Substitutions in a Nanobody Against Stage 0 Sporulation Protein A Homolog

The target is Stage 0 sporulation protein A homolog from Oscillospiraceae, in a sequence that may be only one domain of it: MTILVVDDSIFVRQFIKKYLLEINPNIELDFAASGEEGYEIYQEKHPNLIITDLLMPGMGGQEFIEKIRSTDKKTKIVVLTADIQKTVKEEIAQLKVTAFLNKPINKDSIKFISGLVEE
The binder is a nanobody, numbered sequentially from its first residue: QVQLVESGGGSVQAGGSLRLSCAASGYTFRIESMAWFRQAPGKGDERVAVINTGDNSKNYADSVKGRFTISQDNAKNTVYLQMNSLKPEDTALYYCASLVFLSDGFFLINWGQGTQVTVSS

Backbone model:
């Protein structure tokens, strides 16, 4: 089972790595700091789940998701957002994503992500 | 987990009508809104209608306004899409989505498999 994490915050990437591997050490994790890097890894690895921020320098999360969805309607995509109410209202019908999680992420967020991968 | 089952698709002549249903099932989840999307051959997905299940507010794509009506039956956790004055360009796979509130800070989106609508000239 493979997860791609796309977030420009090293703290977010390290948090996910530590606690997700603590729950399930068999998960393969790939990390990207930008949408451009994320898309390259997506094309090479074809992950089972993608976790992405929307606000990143360069290619943001929305453009990243749109590029994936132009050819791939099945890969699960989880969006991390600091304002979940606004994001959900504005984005639900346009991005074809699996879930929205509020920032800051916590251990409950990690349990939710683990459940989506194992589904 | 919420499961979505679409029905009511089929073939119809231009000018005809169809009524699509999307039945949601699952345990103790609160559905915040439901939407209908369509995928026409060679085109991207288009959101055609959205209903907020709490206040019954509705929004439509310009391409279907005045011809399509979204409605709900909250007792059955079902939404409907009444499609009138159908045109060949309405031919698409129609599928529904639900926005489910799980807990503060956690929303899940469920996607249906879809039902085909074909409109002949």
Every structure and every outcome below is computed, with binding judged by a model's score for the interface, and nothing here has been measured in a lab.

Problem: The first candidate changes two CDR3 residues of the starting nanobody, L99→F and L108→D. Classify the effect of this pair on binding to the target as increased, decreased, or unchanged.

Solution: Decreased, the model predicts, so the working design remains the starting sequence. L99 had rested against the target's V88 and I92, while L108 only grazed T98, A99, F112 and L116. Neither replacement is placed with confidence. A negatively charged aspartate is probably a poor match for the mostly nonpolar surroundings of 108, but the pair can't show which substitution costs more.

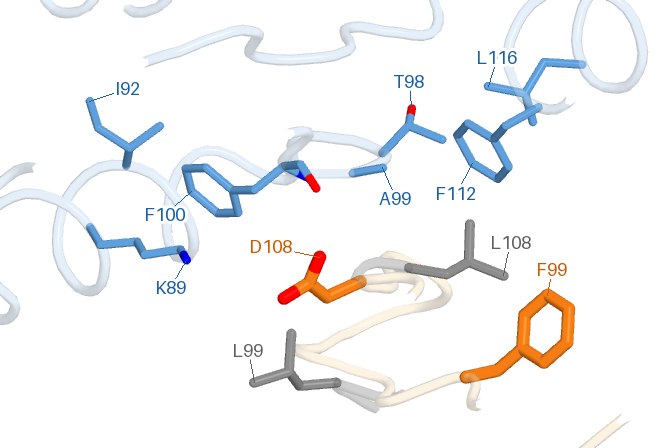
Close-up of L99→F and L108→D, with the old side chains gray, the new ones orange and target residues including I92, T98, F112 and L116 blue. In every panel, a dashed line is a polar contact in that particular model; the text counts only contacts that most of the models share.

Problem: Position 108 in CDR3 comes up again, now as L108→S, together with I109→V next door. Is the interaction with the target likely to be reinforced by this pair?

Solution: No, it is likely undermined, by the model's estimate, and the working design stays as it was. I109 had been well anchored, lying against target residues I92, V97, T98 and F100 and pairing backbone to backbone with T98. The model is unsure where V109 and S108 sit. Both new side chains are smaller, which may leave less to hold on with, though the two effects can't be separated.

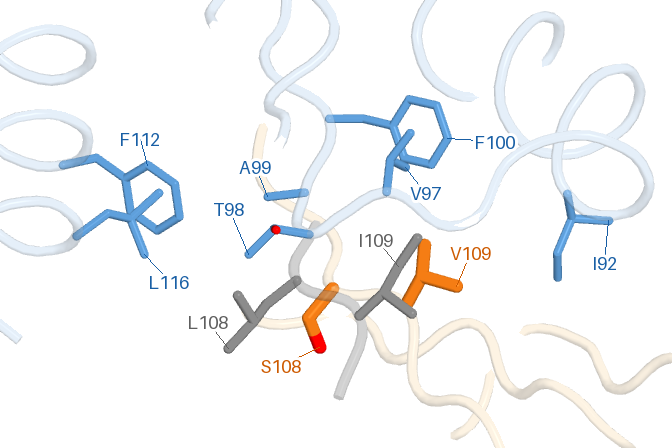
Close-up of L108→S and I109→V, with target residues including I92, V97, T98 and F100.

Problem: Suppose someone swapped in D104→S and L108→R, both in CDR3. Would that be an upgrade for binding?

Solution: Yes, a large upgrade is predicted, and this candidate becomes the working design. R108 forms a salt bridge with the target's E119, where L108 had made only light contact. Opposite charges attract, so this is the likeliest source of the gain. Residue 104 has no steady target contact before or after, yet its share remains untested because the two changes arrived together. Nearby, F107 picks up Q85, while I109 no longer lies against V97 and T98.

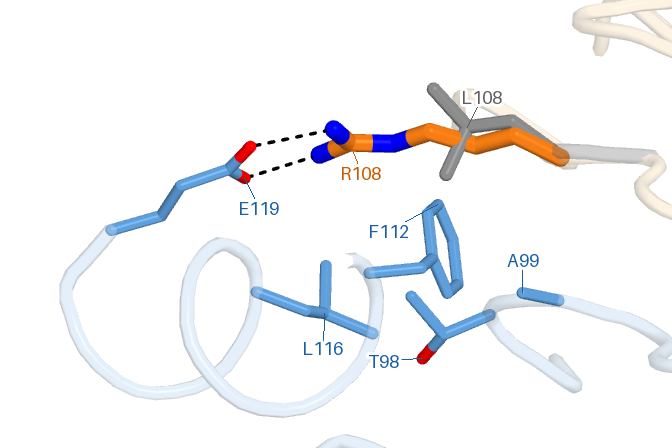
Close-up of L108→R, with target residues T98, A99, F112, L116 and E119.

Problem: Should I expect G105→S, a single substitution in CDR3, to boost binding?

Solution: Yes, a boost is likely according to the prediction, and S105 joins the working design. The listed contact is the same on both sides of the change: residue 105 pairs backbone to backbone with the target's N102. The contacts therefore don't explain the improvement. One possibility is that serine, having a side chain, makes the loop less flexible than glycine does.

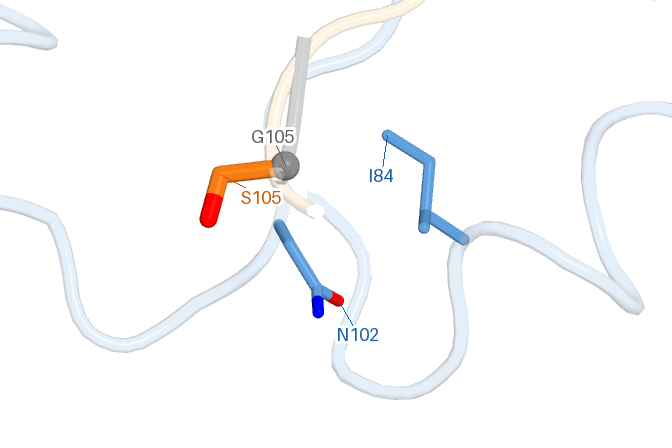
Close-up of G105→S, with target residues I84 and N102.

Problem: Two more CDR3 changes arrive together, L102→K and S104→F. Classify their joint effect on binding to the target as increased, decreased, or unchanged.

Solution: Decreased, and by a wide margin in the model's ranking, so neither is kept. K102 still touches the target's F112, as L102 did, and F104 does no more than brush N102. Around them, F106 loses D108 and S109, and R47 loses Q94, although R108 gains F112 and L116. Lysine's charge may suit aromatic F112 less well than leucine's nonpolar side chain, but the pair leaves the blame shared.

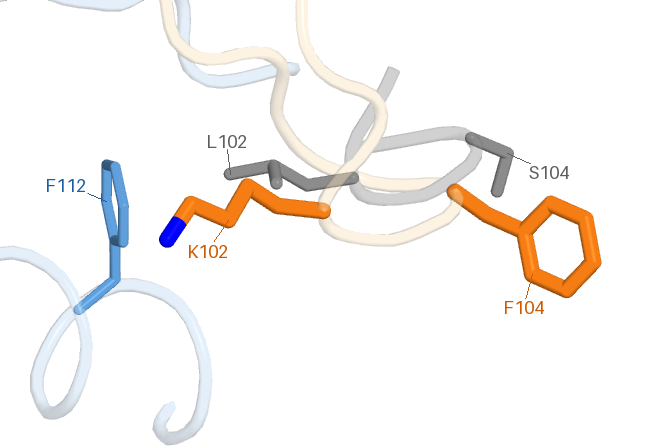
Close-up of L102→K and S104→F, with target residue F112.

Problem: Is the interaction with the target likely to be reinforced by L99→R, made on its own in CDR3?

Solution: No, it is likely undermined, and the predicted loss is large. The working design keeps L99, which rests against V88 of the target. R99 has no position the model trusts. With nothing else changed, the drop belongs to this substitution, and a plausible reason is that a charged side chain gains little beside nonpolar V88.

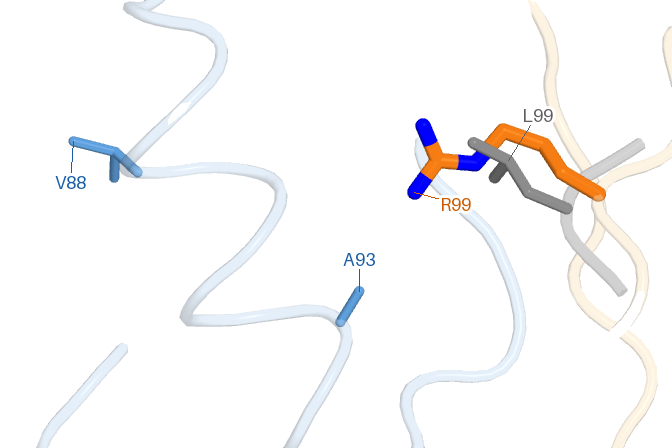
Close-up of L99→R, with target residues V88 and A93.

Problem: Suppose someone swapped in L99→N and F107→G, again in CDR3. Would that be an upgrade for binding?

Solution: No, a marked downgrade is predicted, and the working design is unchanged. N99 finds no steady partner on the target, so the contact with V88 is gone. G107 keeps the backbone pairing with F100 but gives up everything F107's side chain touched: I84, Q85, V88 and F100. I109 also loses A93. The likely reason is the loss of nonpolar surface at both positions, in proportions this candidate can't reveal.

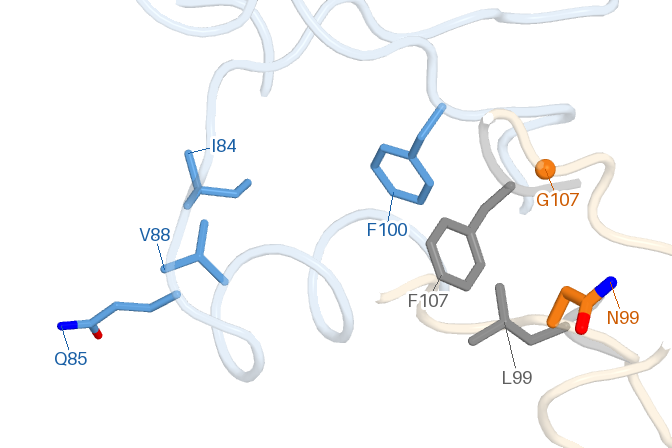
Close-up of L99→N and F107→G, with target residues I84, Q85, V88 and F100.

Problem: Should I expect S105→H combined with I109→T, both in CDR3, to boost binding?

Solution: No, expect a decline, the model says, and the working design carries on without them. H105 keeps the backbone pairing with the target's N102 and adds side-chain contact there. T109 retains its backbone pairing with T98 and hydrogen-bonds to the backbone of V97 and T98, but it gives up A93 and F100. W111 also loses its hydrogen bond to the backbone of V97. Perhaps the new polar contacts don't repay the lost nonpolar ones.

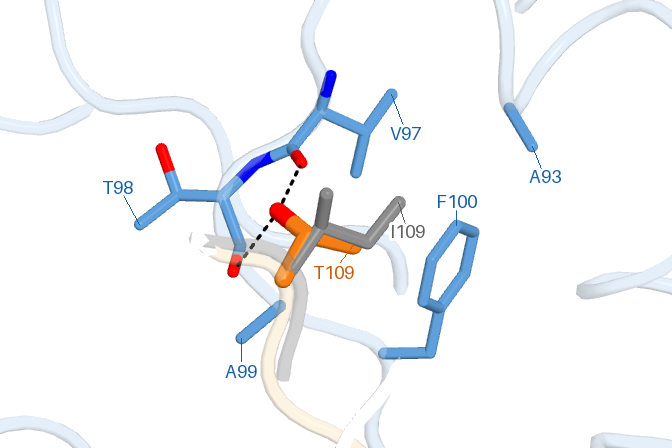
Close-up of I109→T, with target residues A93, V97, T98, A99 and F100.

Problem: Classify the effect of F107→V plus R108→F, neighbors in CDR3, on binding to the target as increased, decreased, or unchanged.

Solution: Decreased, with a steep predicted drop, so F107 and R108 both stay. F107 had covered I84, Q85, V88 and F100 on the target, and R108 had held its salt bridge with E119. The model places neither replacement with confidence. Phenylalanine has no charge to offer E119, which probably accounts for part of the loss, though V107 may contribute too.

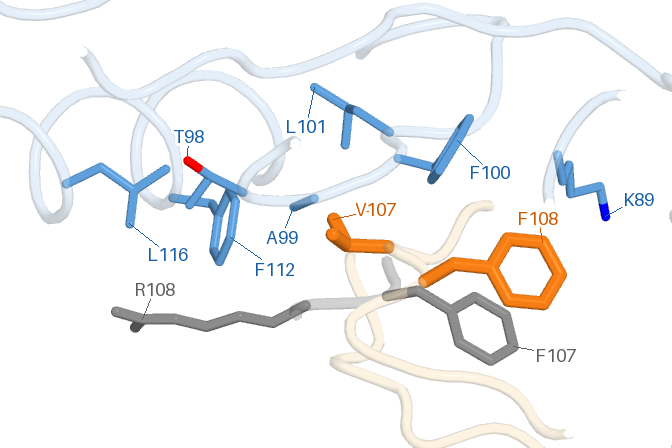
Close-up of F107→V and R108→F, with target residues including K89, F100, F112 and L116.

Problem: Is the interaction with the target likely to be reinforced by L99→P and I109→M, two CDR3 substitutions made at once?

Solution: No, it is likely undermined, by the model's reckoning, and the working design is kept. P99 still meets the target's V88. M109 holds on to F100 and its backbone pairing with T98 but loses A93. Elsewhere, F101 gains I84 and V88, and S105 gains a hydrogen bond to N106, while R47 drops Q94 and F107 drops Q85. With gains and losses this mixed, the contacts don't explain the result.

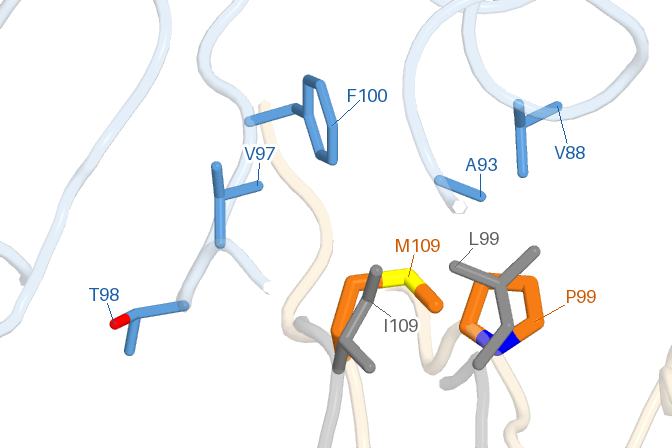
Close-up of L99→P and I109→M, with target residues V88, A93, V97, T98 and F100.

Problem: Suppose someone swapped in I109→W, alone, in CDR3. Would that be an upgrade for binding?

Solution: No, a severe downgrade is predicted, and I109 remains in the working design. That isoleucine lies against A93 and F100 of the target and pairs through its backbone with T98. W109 can't be placed reliably. Tryptophan is nonpolar enough for this neighborhood but much larger, so a lack of room is the likely trouble.

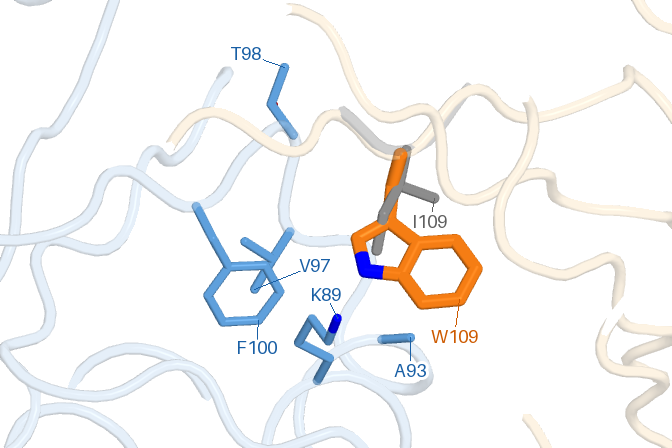
Close-up of I109→W, with target residues K89, A93, V97, T98 and F100.

Problem: Should I expect S104→Q with S105→V, side by side in CDR3, to boost binding?

Solution: No, expect a decline, and a big one in the model's view. Both serines stay. V105 preserves the backbone pairing with the target's N102 and even adds side-chain contact with it, while Q104 still grazes I84. Nothing in these contacts accounts for so large a drop, and the pair doesn't say which substitution is responsible.

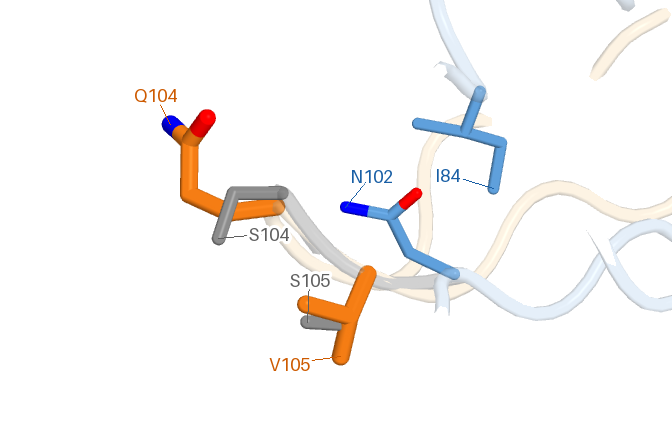
Close-up of S104→Q and S105→V, with target residues I84 and N102.

Problem: Classify the effect of F106→W and F107→T, adjacent CDR3 changes, on binding to the target as increased, decreased, or unchanged.

Solution: Decreased, again by a large predicted margin, and the working design keeps both phenylalanines. F106 reaches L101, D108, S109 and F112 on the target, and F107 covers I84, Q85, V88 and F100. Neither W106 nor T107 has a dependable position. Small, polar threonine is probably a weak substitute at 107, but bulky W106 could matter as much.

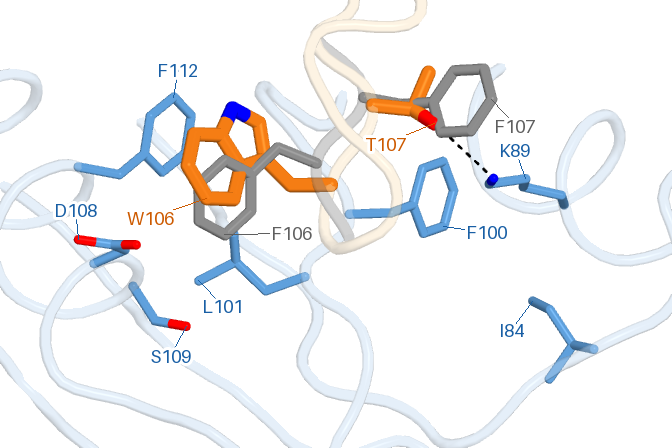
Close-up of F106→W and F107→T, with target residues including I84, F100, L101 and F112.

Problem: Is the interaction with the target likely to be reinforced by S105→N and F106→I, a further pair in CDR3?

Solution: Yes, likely reinforced, the model predicts, and both enter the working design. N105 keeps the backbone pairing with the target's N102 and adds a hydrogen bond and side-chain contact to the same residue. I106 holds L101 and F112 but releases D108 and S109. F101 gains I84 and Q85, and R108 gains F112, whereas L99 loses V88, F107 loses Q85 and I109 loses A93. The extra polar contact with N102 is a reasonable explanation, though I106 may also help.

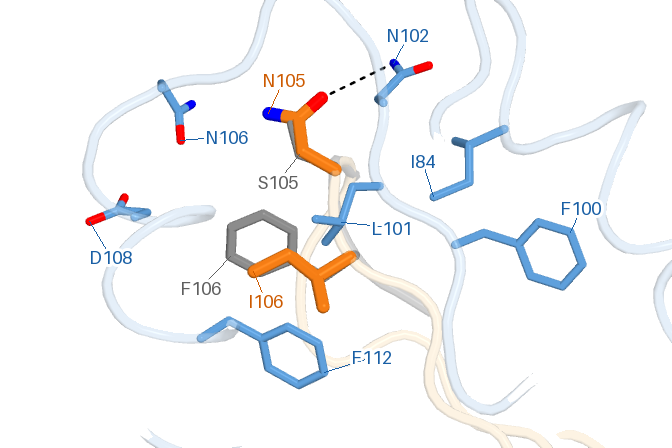
Close-up of S105→N and F106→I, with target residues including L101, N102, D108 and F112.

Problem: Suppose someone swapped in L99→F and F107→L, both in CDR3. Would that be an upgrade for binding?

Solution: Yes, an upgrade by the model's prediction, and the pair is carried forward. L99 had lost its steady contact, and F99 now rests against the target's V88. L107 keeps all that F107 had: I84, V88, F100 and the backbone pairing with F100. R47 gains hydrogen bonds to the backbone of V88 and E90, and D45 gains one from its own backbone to Q94, while Q1 loses E119 and F101 loses Q85. The larger nonpolar side chain at 99 may help restore contact with V88, but credit belongs to the pair.

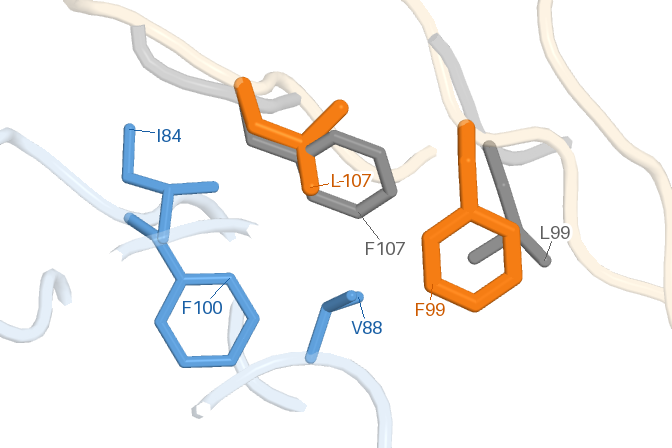
Close-up of L99→F and F107→L, with target residues I84, V88 and F100.

Problem: Should I expect L107→I, a lone CDR3 substitution, to boost binding?

Solution: No, expect a decline, according to the model, so L107 stays. I107 still touches the target's I84 and keeps the backbone pairing with F100, but its side chain no longer reaches V88 or F100. R47 also loses Q94, and S104 loses a backbone hydrogen bond to N102, despite new contacts with A93 from F99 and W111. Leucine and isoleucine are equally greasy and the same size, so side-chain shape is the likely difference.

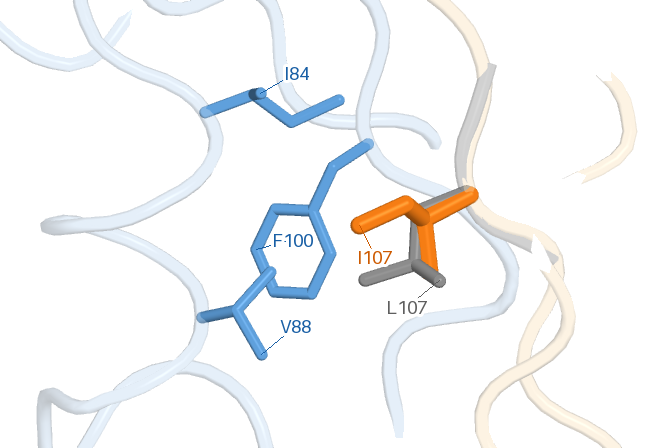
Close-up of L107→I, with target residues I84, V88 and F100.

Problem: Classify the effect of I106→Y, a single change in CDR3, on binding to the target as increased, decreased, or unchanged.

Solution: Decreased, in the model's estimate, and I106 is retained. Y106 keeps L101 and F112 on the target and adds A99, while F101 gains Q85. Against that, R108 loses F112 and D45 loses its backbone hydrogen bond to Q94. Tyrosine's polar hydroxyl may sit less comfortably than isoleucine among these nonpolar residues.

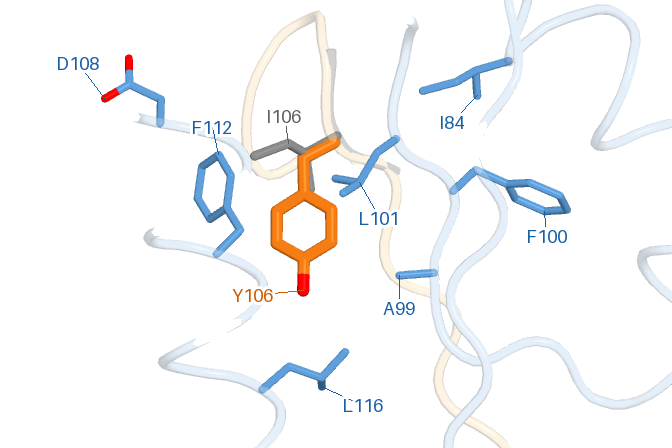
Close-up of I106→Y, with target residues including A99, L101, F112 and L116.

Problem: Attention moves to CDR1. Is the interaction with the target likely to be reinforced by F29→E?

Solution: No, it is likely left as is: the model ranks the two about equal, and the working design keeps F29. Neither F29 nor E29 has a steady contact with the target. Being away from the interface probably explains why even a change from aromatic to charged makes so little difference.

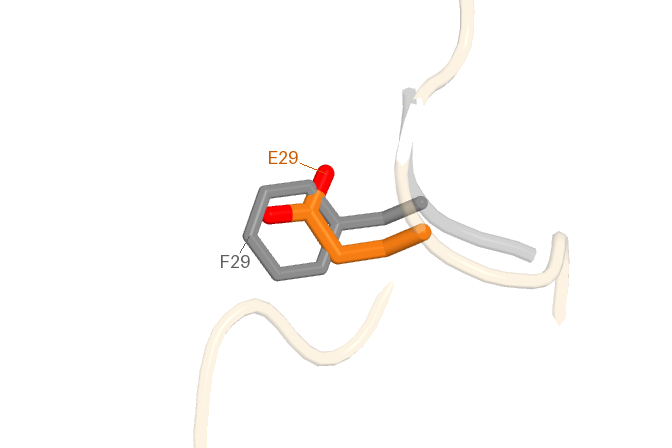
Close-up of F29→E, where no target residue is close enough to be drawn.

Problem: Suppose someone swapped in L102→I and L107→A, both in CDR3. Would that be an upgrade for binding?

Solution: No, a downgrade is predicted, and both leucines remain. I102 still lies against the target's F112. A107 keeps I84, F100 and the backbone pairing with F100 but loses V88. R47 also gives up its hydrogen bonds to the backbone of V88 and E90, and D45 its backbone bond to Q94, while F101 gains Q85 and I109 gains A93. Alanine's small side chain offers less nonpolar surface, a likely part of the cause.

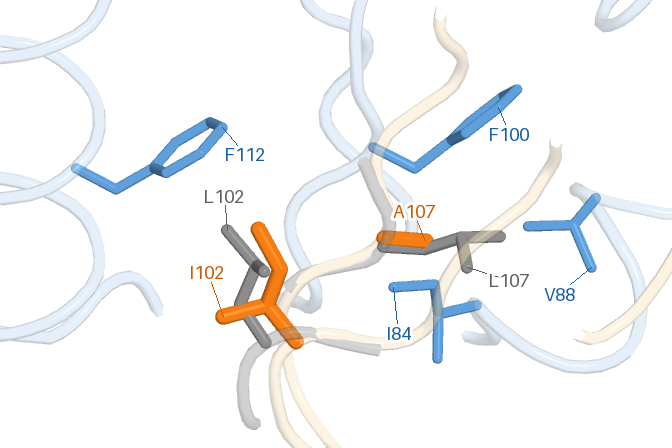
Close-up of L102→I and L107→A, with target residues I84, V88, F100 and F112.

The overall best is the working design reached with L99→F and F107→L, and it is predicted to bind far better than the start. It carries F99, S104, N105, I106, L107 and R108: QVQLVESGGGSVQAGGSLRLSCAASGYTFRIESMAWFRQAPGKGDERVAVINTGDNSKNYADSVKGRFTISQDNAKNTVYLQMNSLKPEDTALYYCASFVFLSSNILRINWGQGTQVTVSS

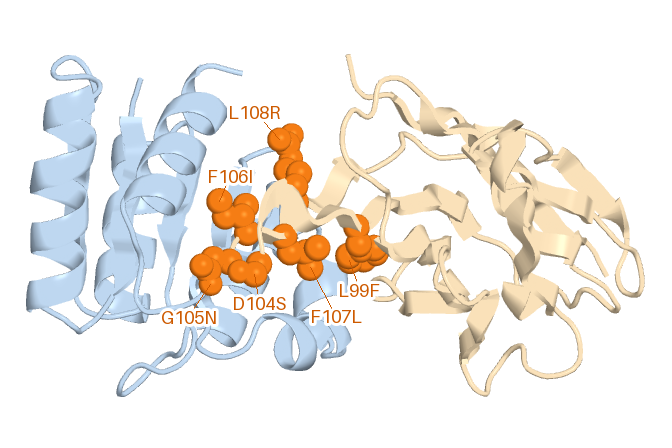
The whole final complex, with the target pale blue, the binder pale orange and the side chains that differ from the start shown as orange spheres.

What does this target want from a binder? The predictions favor a CDR3 that presents nonpolar side chains to the target's nonpolar patches, with polar or charged groups only where they have a partner.

Position 107 faces I84, V88 and F100. Leucine serves well there, isoleucine alone does worse, and the candidates with glycine, valine, threonine or alanine all fall, though each had a second change. Position 99 sits by V88 and favors a nonpolar residue. Arginine is clearly costly, while phenylalanine appears in both a losing and a winning pair, so its value may depend on its companions. Position 109 favors isoleucine, and tryptophan is clearly too much. Valine, threonine and methionine appear only in losing pairs. At 106, isoleucine beats tyrosine, and at 102 leucine against F112 has not been bettered.

For polar contacts, 108 favors arginine, which can meet E119, and 105 favors a residue that pairs with N102, with serine better than glycine and asparagine promising. Serine at 104 is supported only through pairs. The framework residues D45, R47 and W111 also make contacts, but were never varied.

The things to avoid are charge at 99, oversized side chains at 109, and trimming 107. Changes at F29 seem to matter little.